A proline in a surface loop, flanked by a leucine and a valine, marks this site on an NADPH-dependent FMN reductase from Oxalobacteraceae. The binder is a nanobody of 113 residues. All structures here are predicted, and every verdict on binding is computed from their interfaces rather than measured.

Target sequence: MKLCLIVYYSRTGTTAKLADALAQACGADVERLQDLHPRDGALGFMRSAWQGWRKAPGDIAPPQRRPSDYPFIVLGTPVWAGNMSAPMRRYILRQREHFRRVGLFCTAAGGDGRDALTSMAAMCNKLPVASMSLRQGDVLAGRYQQALADFTSELAIVQRDEARTAPSAPLASPV

Starting nanobody sequence: DVQLVESGGGLVQPGGSLRLSCAASESIFRRKNMAWYRQGPGEQRELVAVIMNQGIAFYADSVKGRFTISRDNAKNMVYLLMSNLRPEDTAVYYCNRYGGDPWGQGTQVTVSS

Modelled complex:
């Protein structure tokens, strides 16, 4: 079983590209959230922006992975009107009681994702072990190597600490 | 020479303010997420605030709105501005990289009327 599960939503593939690179870098299992509502085209874009602005959760298909199986959950979202995506909001609302440690990332078309990341942390009621925000253009152009390395390094430090406290076979007494 | 030096603690009345400082070696600080922890009498050390290498800050609910964490990357410094202090904020405050060892001596904050 992997130590880390990356859960993300991606409308146009930008967040997926970053999530896949992160999963490869840290050896994580991956869960792509599946939106039950169409989001293609101009109406889909406007609905997504309106939901982000309103901080409304969206409907998602049941996840295939259980977050309780992983000591570390990394949550990834595109930024919609300064906020997390509606599918990610739904996932956090449903699953946050099972999160132990969290890492957070987002992709933004313009500006930065600070408000989305702080909102995600607040909804999880957890201090994240790592976070990153990247512009969509930088992700698509492959300009994320340092941010990815920094994020992965912070995860690895905390994962080593958690591994030192993991249960082990007794050393002192035979049965 | 892996060193963490916390300073700025003291005795203050409820409602008062203090600014804690932390000088860290470059090996601890450079491109790392930095945090302030505190340990009250007979308690375990708890995370109070974290500031990411990109500058985004996150806070425990008990201090949100009253404490501000910041960093100066040029000086390898981390700060904690504490305002509207309460008796329950009494603790030794430690700075470190997130999940790090070793620890500095800490700085004592005492909030008492």
């Amino acid at each position: 079983m992997k130590l880390c599960l990356i859960v993300y939503y991606s409308r146009t593939g930008t967040t997926a590209k970053l999530a896949d690179a992160l999963a490869q870098a840290c050896g994580a299992d991956v869960e792509r959230l599946q939106d039950l509502h169409p989001r293609d085209g101009a109406l889909g874009f406007m609905r997504s922006a309106w939901q982000g602005w309103r901080k409304a959760p969206g409907d998602i298909a049941p996840p295939q992975r259980r977050p309780s199986d992983y000591p570390f959950i990394v949550l990834g979202t595109p930024v919609w009107a300064g906020n997390m995506s509606a599918p990610m909001r739904r996932y956090i609302l449903r699953q946050r009681e099972h999160f132990r440690r969290v890492g957070l990332f987002c992709t933004a078309a313009g500006g930065d994702g600070r408000d989305a990341l702080t909102s995600m942390a607040a909804m999880c009621n957890k201090l994240p072990v790592a976070s990153m925000s990247l512009r969509q253009g930088d992700v698509l152009a492959g300009r994320y190597q340092q941010a990815l390395a920094d994020f992965t390094s912070e995860l690895a430090i905390v994962q080593r600490d958690e591994a030192r406290t993991a249960p082990s076979a007794p050393l002192a007494s035979p049965v | 020479d892996v060193q963490l030096v916390e300073s700025g603690g003291g005795l203050v009345q409820p409602g008062g303010s203090l600014r804690l400082s932390c000088a860290a070696s470059e090996s601890i600080f450079r491109r790392k997420n930095m945090a302030w922890y505190r340990q009250g009498p007979g308690e375990q050390r708890e995370l109070v605030a974290v500031i990411m290498n990109q500058g985004i800050a996150f806070y425990a609910d008990s201090v949100k709105g009253r404490f501000t964490i910041s960093r100066d990357n040029a000086k390898n410094m981390v700060y904690l501005l504490m305002s509207n202090l309460r008796p329950e904020d009494t603790a030794v405050y430690y700075c470190n990289r997130y999940g790090g060892d070793p620890w500095g001596q800490g700085t004592q904050v005492t909030v008492s009327s």

Residues are numbered sequentially along each chain, without an antibody numbering scheme. The proline is the target's Pro128, between Leu127 and Val129, and the site extends over a neighbouring strand and the helices carrying Arg114 and Asp150. The nanobody meets it with all three of its binding loops, CDR1, CDR2 and CDR3. Mutations are always in the binder, and each variant is built on and compared with the template, meaning the best design so far.

## Variant 1: CDR1 and CDR2

Basically, combining Arg30Asn, Asn33Thr and Gln54Thr pushes predicted binding sharply downward. Position 30 has no steady contact before or after. Thr33 gives up asparagine's hydrogen bond to the backbone of target Val129 and bonds to target Glu154, while Thr54 trades a backbone hydrogen bond with target Arg114 for a bond to target Ser131. The binder shifts, and its Asn53 loses target Asp150. No single mutation can be blamed, and the starting design remains the template.

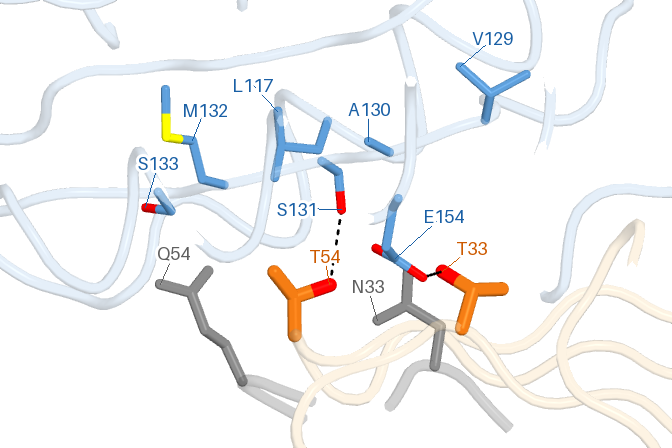
Asn33Thr and Gln54Thr near target Val129, Ser131 and Glu154, with old side chains gray, new ones orange and target residues blue. Dashes in these pictures mark polar contacts in a single prediction; the description keeps to bonds found in a majority of the models.

## Variant 2: positions 33, 56 and 58

Under Asn33Gln, Ile56Met and Phe58Asp, the interface is expected to become much weaker, and the model finds no reliable placement for the binder. In the template, Ile56 rests against target Arg114, and Phe58 lies among target Leu117, Thr118, Ala121, Pro128 and Ser131. A carboxylate probably suits that largely nonpolar patch poorly, though the other mutations may contribute.

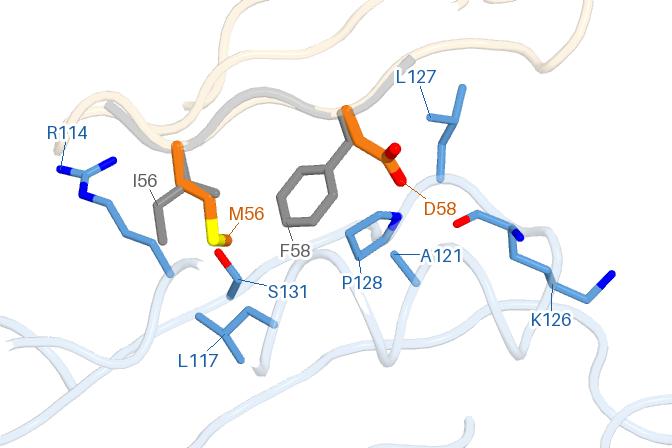
Phe58Asp and Ile56Met, overlaid on the template's pose, near target Arg114, Leu117 and Pro128.

## Variant 3: a mutation in each loop

The binder bearing Arg31Glu, Phe58Pro and Tyr98Val falls far below the template in predicted binding, with no dependable pose. Arg31 forms a salt bridge with target Asp150, which glutamate would be expected to repel. Proline removes the aromatic ring at 58, and valine shortens Tyr98, which lies against target Pro128 and Val129. Any of these could be costly.

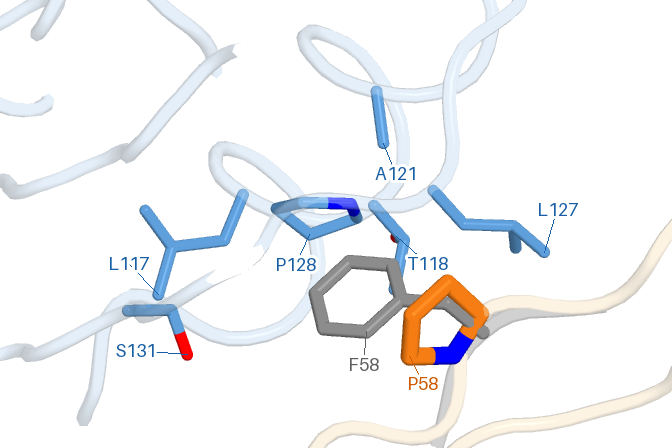
Phe58Pro, overlaid on the template's pose, beside target Leu117, Ala121 and Pro128.

## Variant 4: threonine at 31

Introduced into this binder, Arg31Thr is a major setback for predicted binding. The CDR1 arginine lies against target Gln146 and pairs with target Asp150, whereas threonine only grazes Asp150 and Glu154. The binder's Asn33 and Asn53 also lose hydrogen bonds, and a new one from Lys32 to target Ser153 does not compensate. This single mutation suggests that arginine's reach and charge help secure the surrounding contacts.

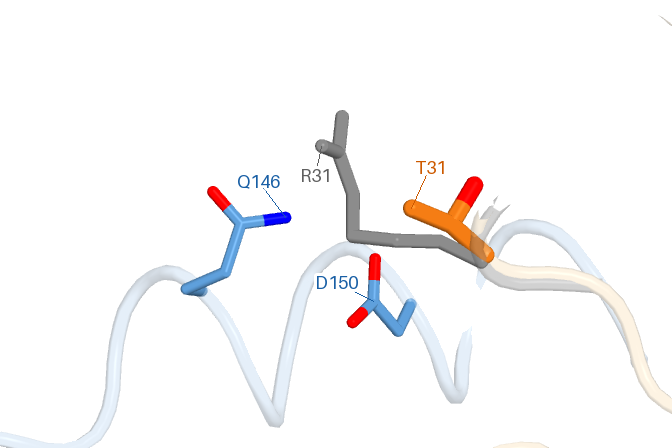
Arg31Thr beside target Gln146 and Asp150.

## Variant 5: lysine at 33

Basically, Asn33Lys drives computed binding steeply downward. Lysine gains a salt bridge with target Glu154 and bonds to the backbone of target Ser131 in place of Val129. However, the binder moves: Arg31 loses its salt bridge with target Asp150, and Lys32 leaves target Ile157. The long side chain apparently fits only at its neighbours' expense.

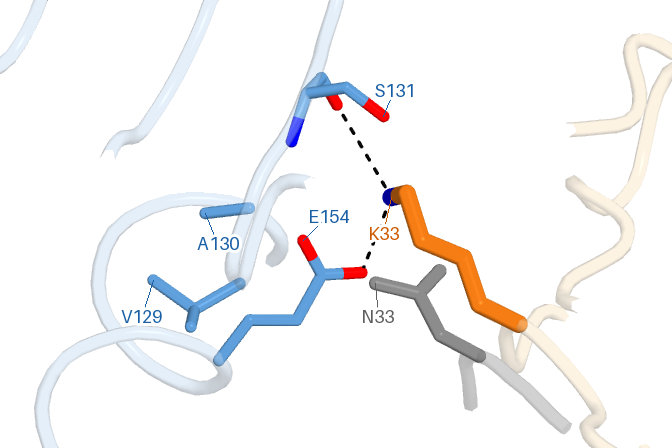
Asn33Lys among target Val129, Ser131 and Glu154.

## Variant 6: asparagine at 101

Under Asp101Asn, the modelled interface becomes neither clearly stronger nor weaker. This CDR3 aspartate only brushes target Arg164, and asparagine makes similarly faint contact with target Asp161 and Arg164. The charge seems to matter little in this setting, and the template keeps Asp101.

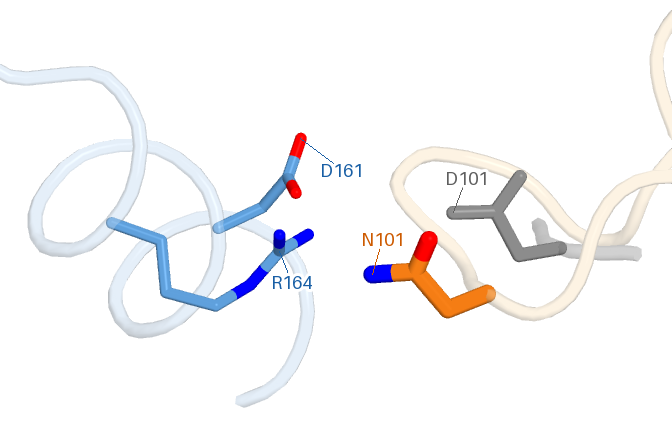
Asp101Asn near target Asp161 and Arg164.

## Variant 7: alanine at 58

The binder bearing Phe58Ala is predicted to underperform the template badly, and its position on the target becomes uncertain. The CDR2 phenylalanine spans the surface between the target's Leu117 helix and Pro128 loop, which a methyl group cannot cover. Because nothing else changes, the loss traces to this position, most likely to the missing nonpolar packing.

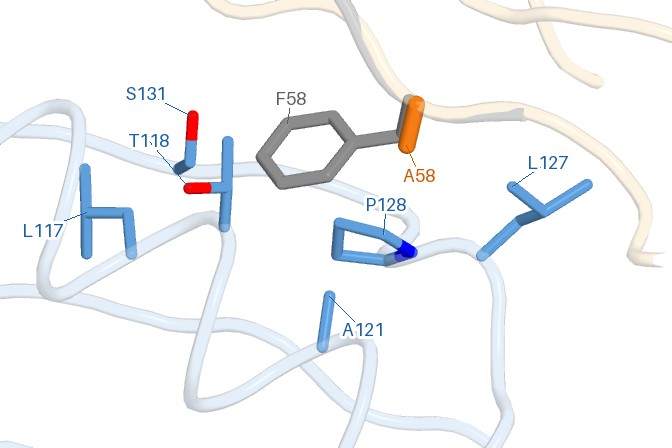
Phe58Ala, overlaid on the template's pose, facing target Leu117, Thr118, Ala121 and Pro128.

## Variant 8: nonpolar substitutions

Introduced together, Phe58Leu, Tyr98Phe and Gly99Leu are a severe setback for predicted binding, leaving no trustworthy pose. Leucine keeps position 58 nonpolar but lacks the flat ring. Phe98 lacks the hydroxyl of a tyrosine that bonds to the backbone of target Leu127 and Pro128, and Leu99 adds bulk where glycine just reaches target Ile157. Their effects cannot be separated.

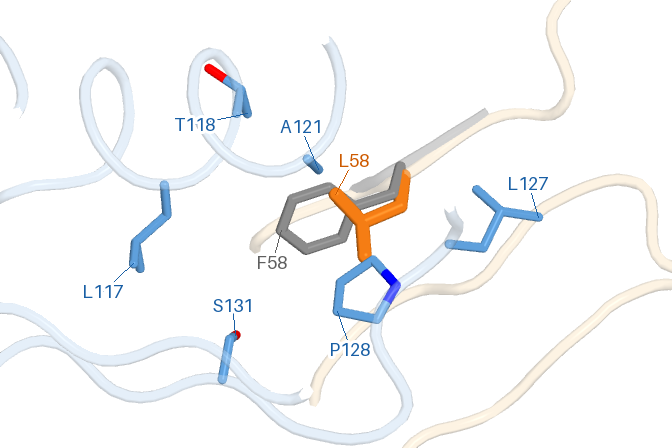
Phe58Leu, overlaid on the template's pose, near target Leu117, Ala121 and Pro128.

## Variant 9: positions 31, 32 and 53

Basically, Arg31Val with Lys32Asn and Asn53Tyr sends predicted binding far downward, and no convincing complex emerges. In the template, Arg31 and Asn53 both engage target Asp150, while Lys32 leans on target Ile157. Removing two positive charges opposite an acidic helix is a plausible cause, as is the bulk of tyrosine.

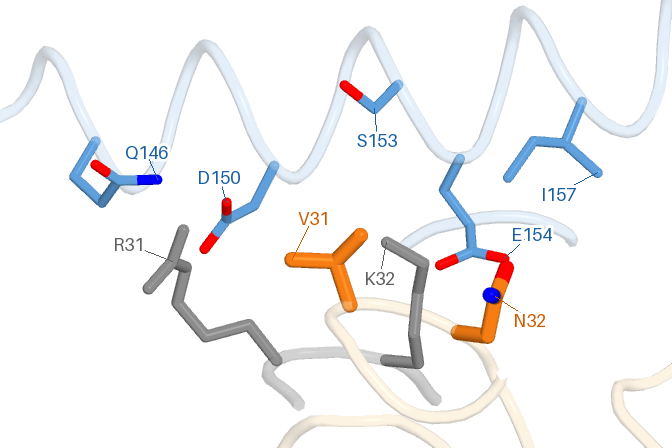
Arg31Val and Lys32Asn, opposite target Gln146, Asp150, Glu154 and Ile157.

## Variant 10: proline at 57

Under Ala57Pro, the interface is predicted to become stronger. Alanine hardly meets target Thr118, and proline only skims Thr118 and Arg114, so direct contact explains little. Nearby, the binder's Gln54 gains a hydrogen bond to the backbone of target Ser133. Proline restricts backbone rotation and may steady CDR2 beside Phe58. This variant becomes the template.

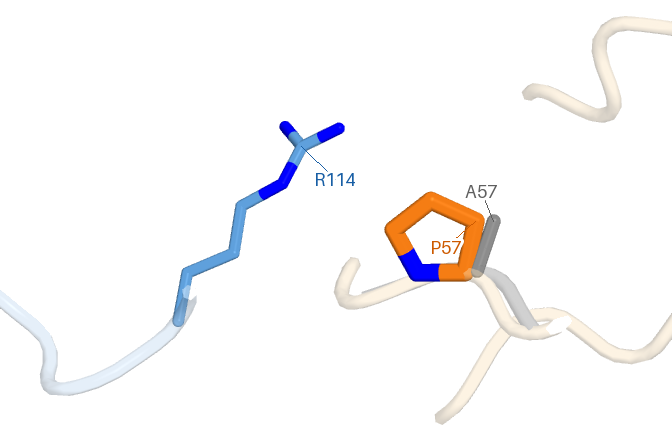
Ala57Pro near target Arg114.

## Variant 11: positions 58, 98 and 99

The binder bearing Phe58Trp, Tyr98Asn and Gly99Val trails the new template by a wide margin in computed binding, without a settled pose. Tryptophan may be too large for the space phenylalanine fills. Asparagine may fall short of target Arg101 and the Pro128 backbone, to which Tyr98 now bonds, and valine restricts a flexible glycine position. None is tested separately.

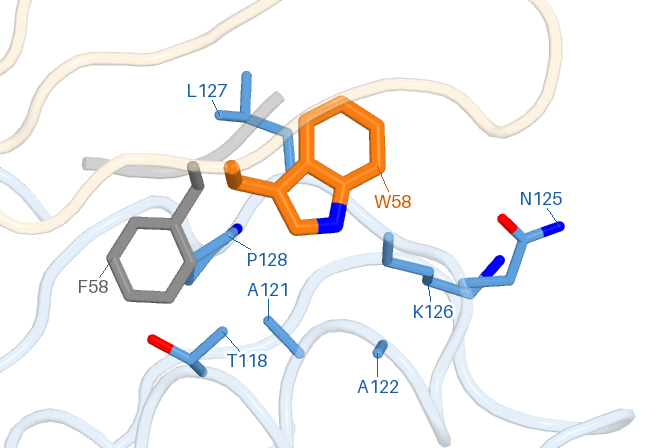
Phe58Trp beside target Thr118, Ala121, Leu127 and Pro128.

## Variant 12: within CDR2

Introduced into the template, Met52Asn, Gln54Val and Pro57Ala are a large setback for modelled binding, and the pose is unresolved. Met52 lies across target Pro128, Ala130 and Ser131. Valine's side chain cannot reproduce Gln54's hydrogen bond to the backbone of target Ser133, and Pro57Ala undoes the previous gain. The result therefore does not show that position 52 needs methionine.

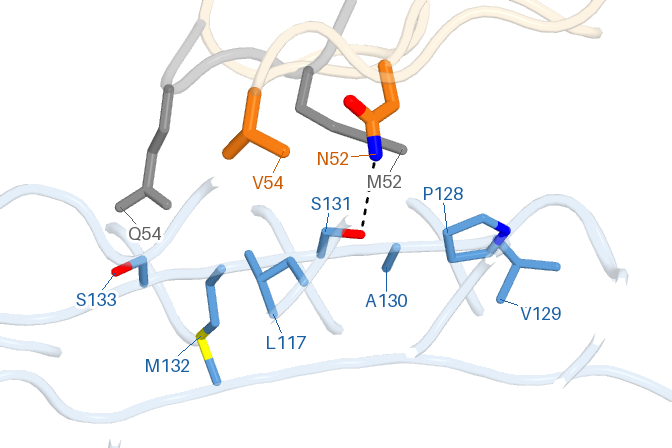
Met52Asn and Gln54Val along the target segment from Pro128 to Ser133.

## Variant 13: positions 31, 58 and 59

Basically, the set Arg31Lys, Phe58Val and Tyr59Arg pulls predicted binding well downward, with no credible docking. Lysine retains the charge facing target Asp150 but lacks arginine's broad hydrogen-bonding group, and Tyr59 has only a glancing contact with target Leu127 to lose. Given the alanine result, the small valine at 58 is a likely contributor.

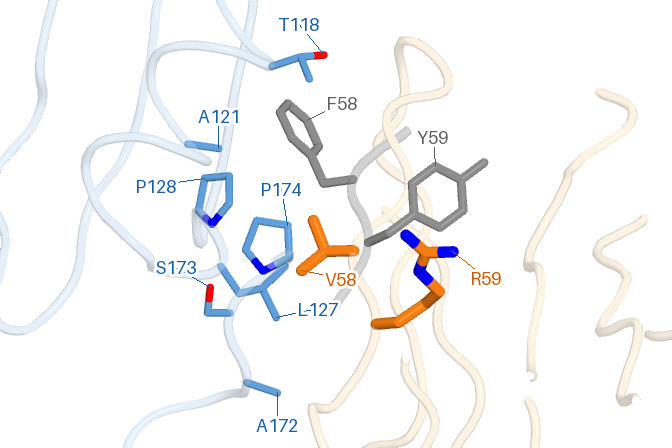
Phe58Val and Tyr59Arg near target Ala121, Leu127 and Pro128.

## Variant 14: aspartate at 56

Under Ile56Asp, the interface is expected to become weaker. Aspartate keeps isoleucine's contact with target Arg114 and adds a salt bridge, and the binder's Gln54 gains a backbone hydrogen bond to the same arginine. Yet Phe58 loses contact with target Thr118. The ion pair may not repay the cost of stripping water from a carboxylate and disturbing the adjacent packing. Ile56 stays.

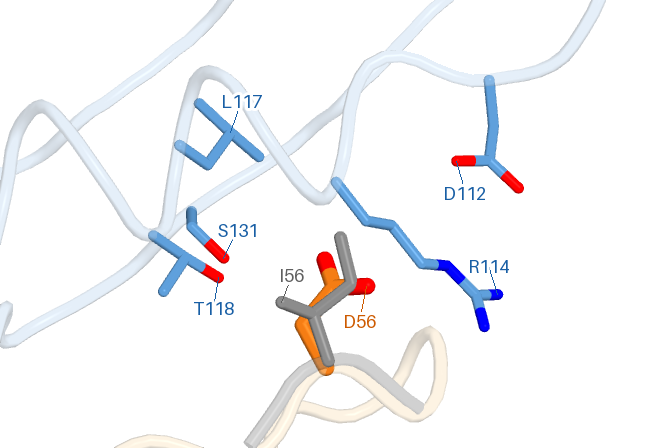
Ile56Asp beside target Arg114, Leu117 and Thr118.

## Variant 15: positions 33, 58 and 59

The binder bearing Asn33Ile, Phe58Tyr and Tyr59Asn is predicted to do far worse than the template, and it cannot be placed with confidence. Isoleucine puts a nonpolar group where Asn33 meets target Glu154, tyrosine brings a hydroxyl to the mostly nonpolar patch around target Leu117, and Asn59 removes a ring near target Leu127. The first two look chemically awkward, but neither is isolated.

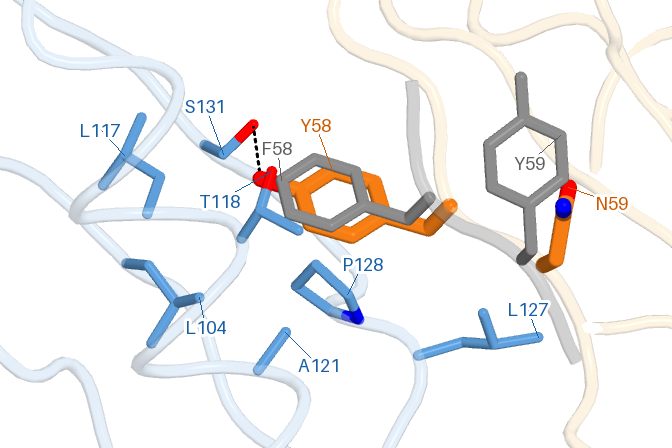
Phe58Tyr and Tyr59Asn near target Leu117, Ala121, Leu127 and Pro128.

## Variant 16: positions 33, 52 and 98

Introduced together, Asn33Thr, Met52Asp and Tyr98Arg are an improvement for predicted binding. Where Asn33 simply rests against target Glu154, Thr33 hydrogen-bonds to it through both backbone and side chain. Asp52 replaces methionine's packing with a hydrogen bond to target Ser131. Arg98 bonds to the backbone of target Leu127 and Pro128 and keeps contact with Val129, although it brings a like charge close to target Arg101. The binder's Val50 also gains packing on target Leu127 and Pro128, and Lys32 on target Glu154.

The new hydrogen bonds and packing may outweigh the repulsion, but the credit belongs to the set. Asn33Thr also appears in the first variant, so it is no guarantee of a gain. All three mutations are carried forward.

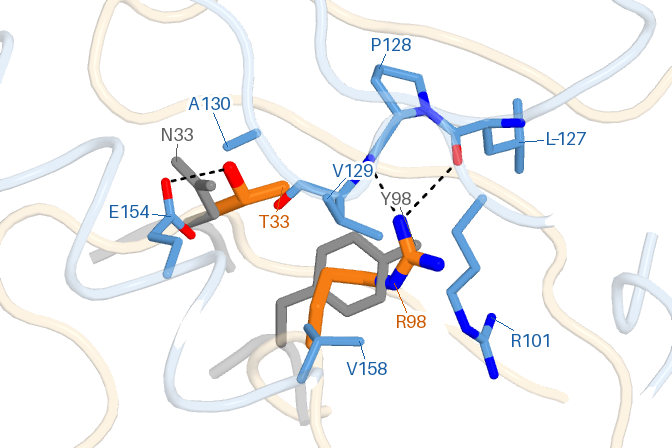
Tyr98Arg and Asn33Thr near target Arg101, Leu127, Pro128, Val129 and Glu154.

## What the target asks of a binder

The best design overall carries Asn33Thr, Met52Asp, Ala57Pro and Tyr98Arg. Its interface is modelled with confidence, and its predicted binding is far better than that of the starting design.

Final nanobody sequence: DVQLVESGGGLVQPGGSLRLSCAASESIFRRKTMAWYRQGPGEQRELVAVIDNQGIPFYADSVKGRFTISRDNAKNMVYLLMSNLRPEDTAVYYCNRRGGDPWGQGTQVTVSS

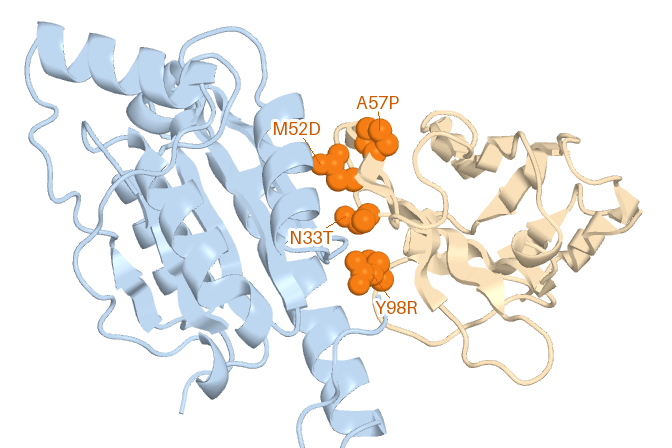
The final complex, with the target pale blue, the binder pale orange and side chains that differ from the start as orange spheres.

The predictions favor keeping two binder residues above all: Phe58, whose ring covers the patch between target Leu117 and Pro128, and Arg31, which reaches target Asp150. A smaller side chain at either position is very costly on its own. Every other replacement there also fares badly, although only in combination with further mutations.

Around these anchors, the models favor proline at 57 and isoleucine over aspartate at 56. They also favor, as a group, a small polar residue at 33 facing target Glu154, a hydrogen-bond acceptor at 52 facing target Ser131, and a long donor at 98 that reaches the backbone of the target's proline loop. The charge at binder position 101 appears dispensable where tested, though Asp101 pairs with target Arg164 in the final model.

Besides changes to the anchors, the predictions argue against adding a salt bridge at the expense of existing contacts. Lys33 and Asp56 each form one, and each leaves the modelled interface weaker.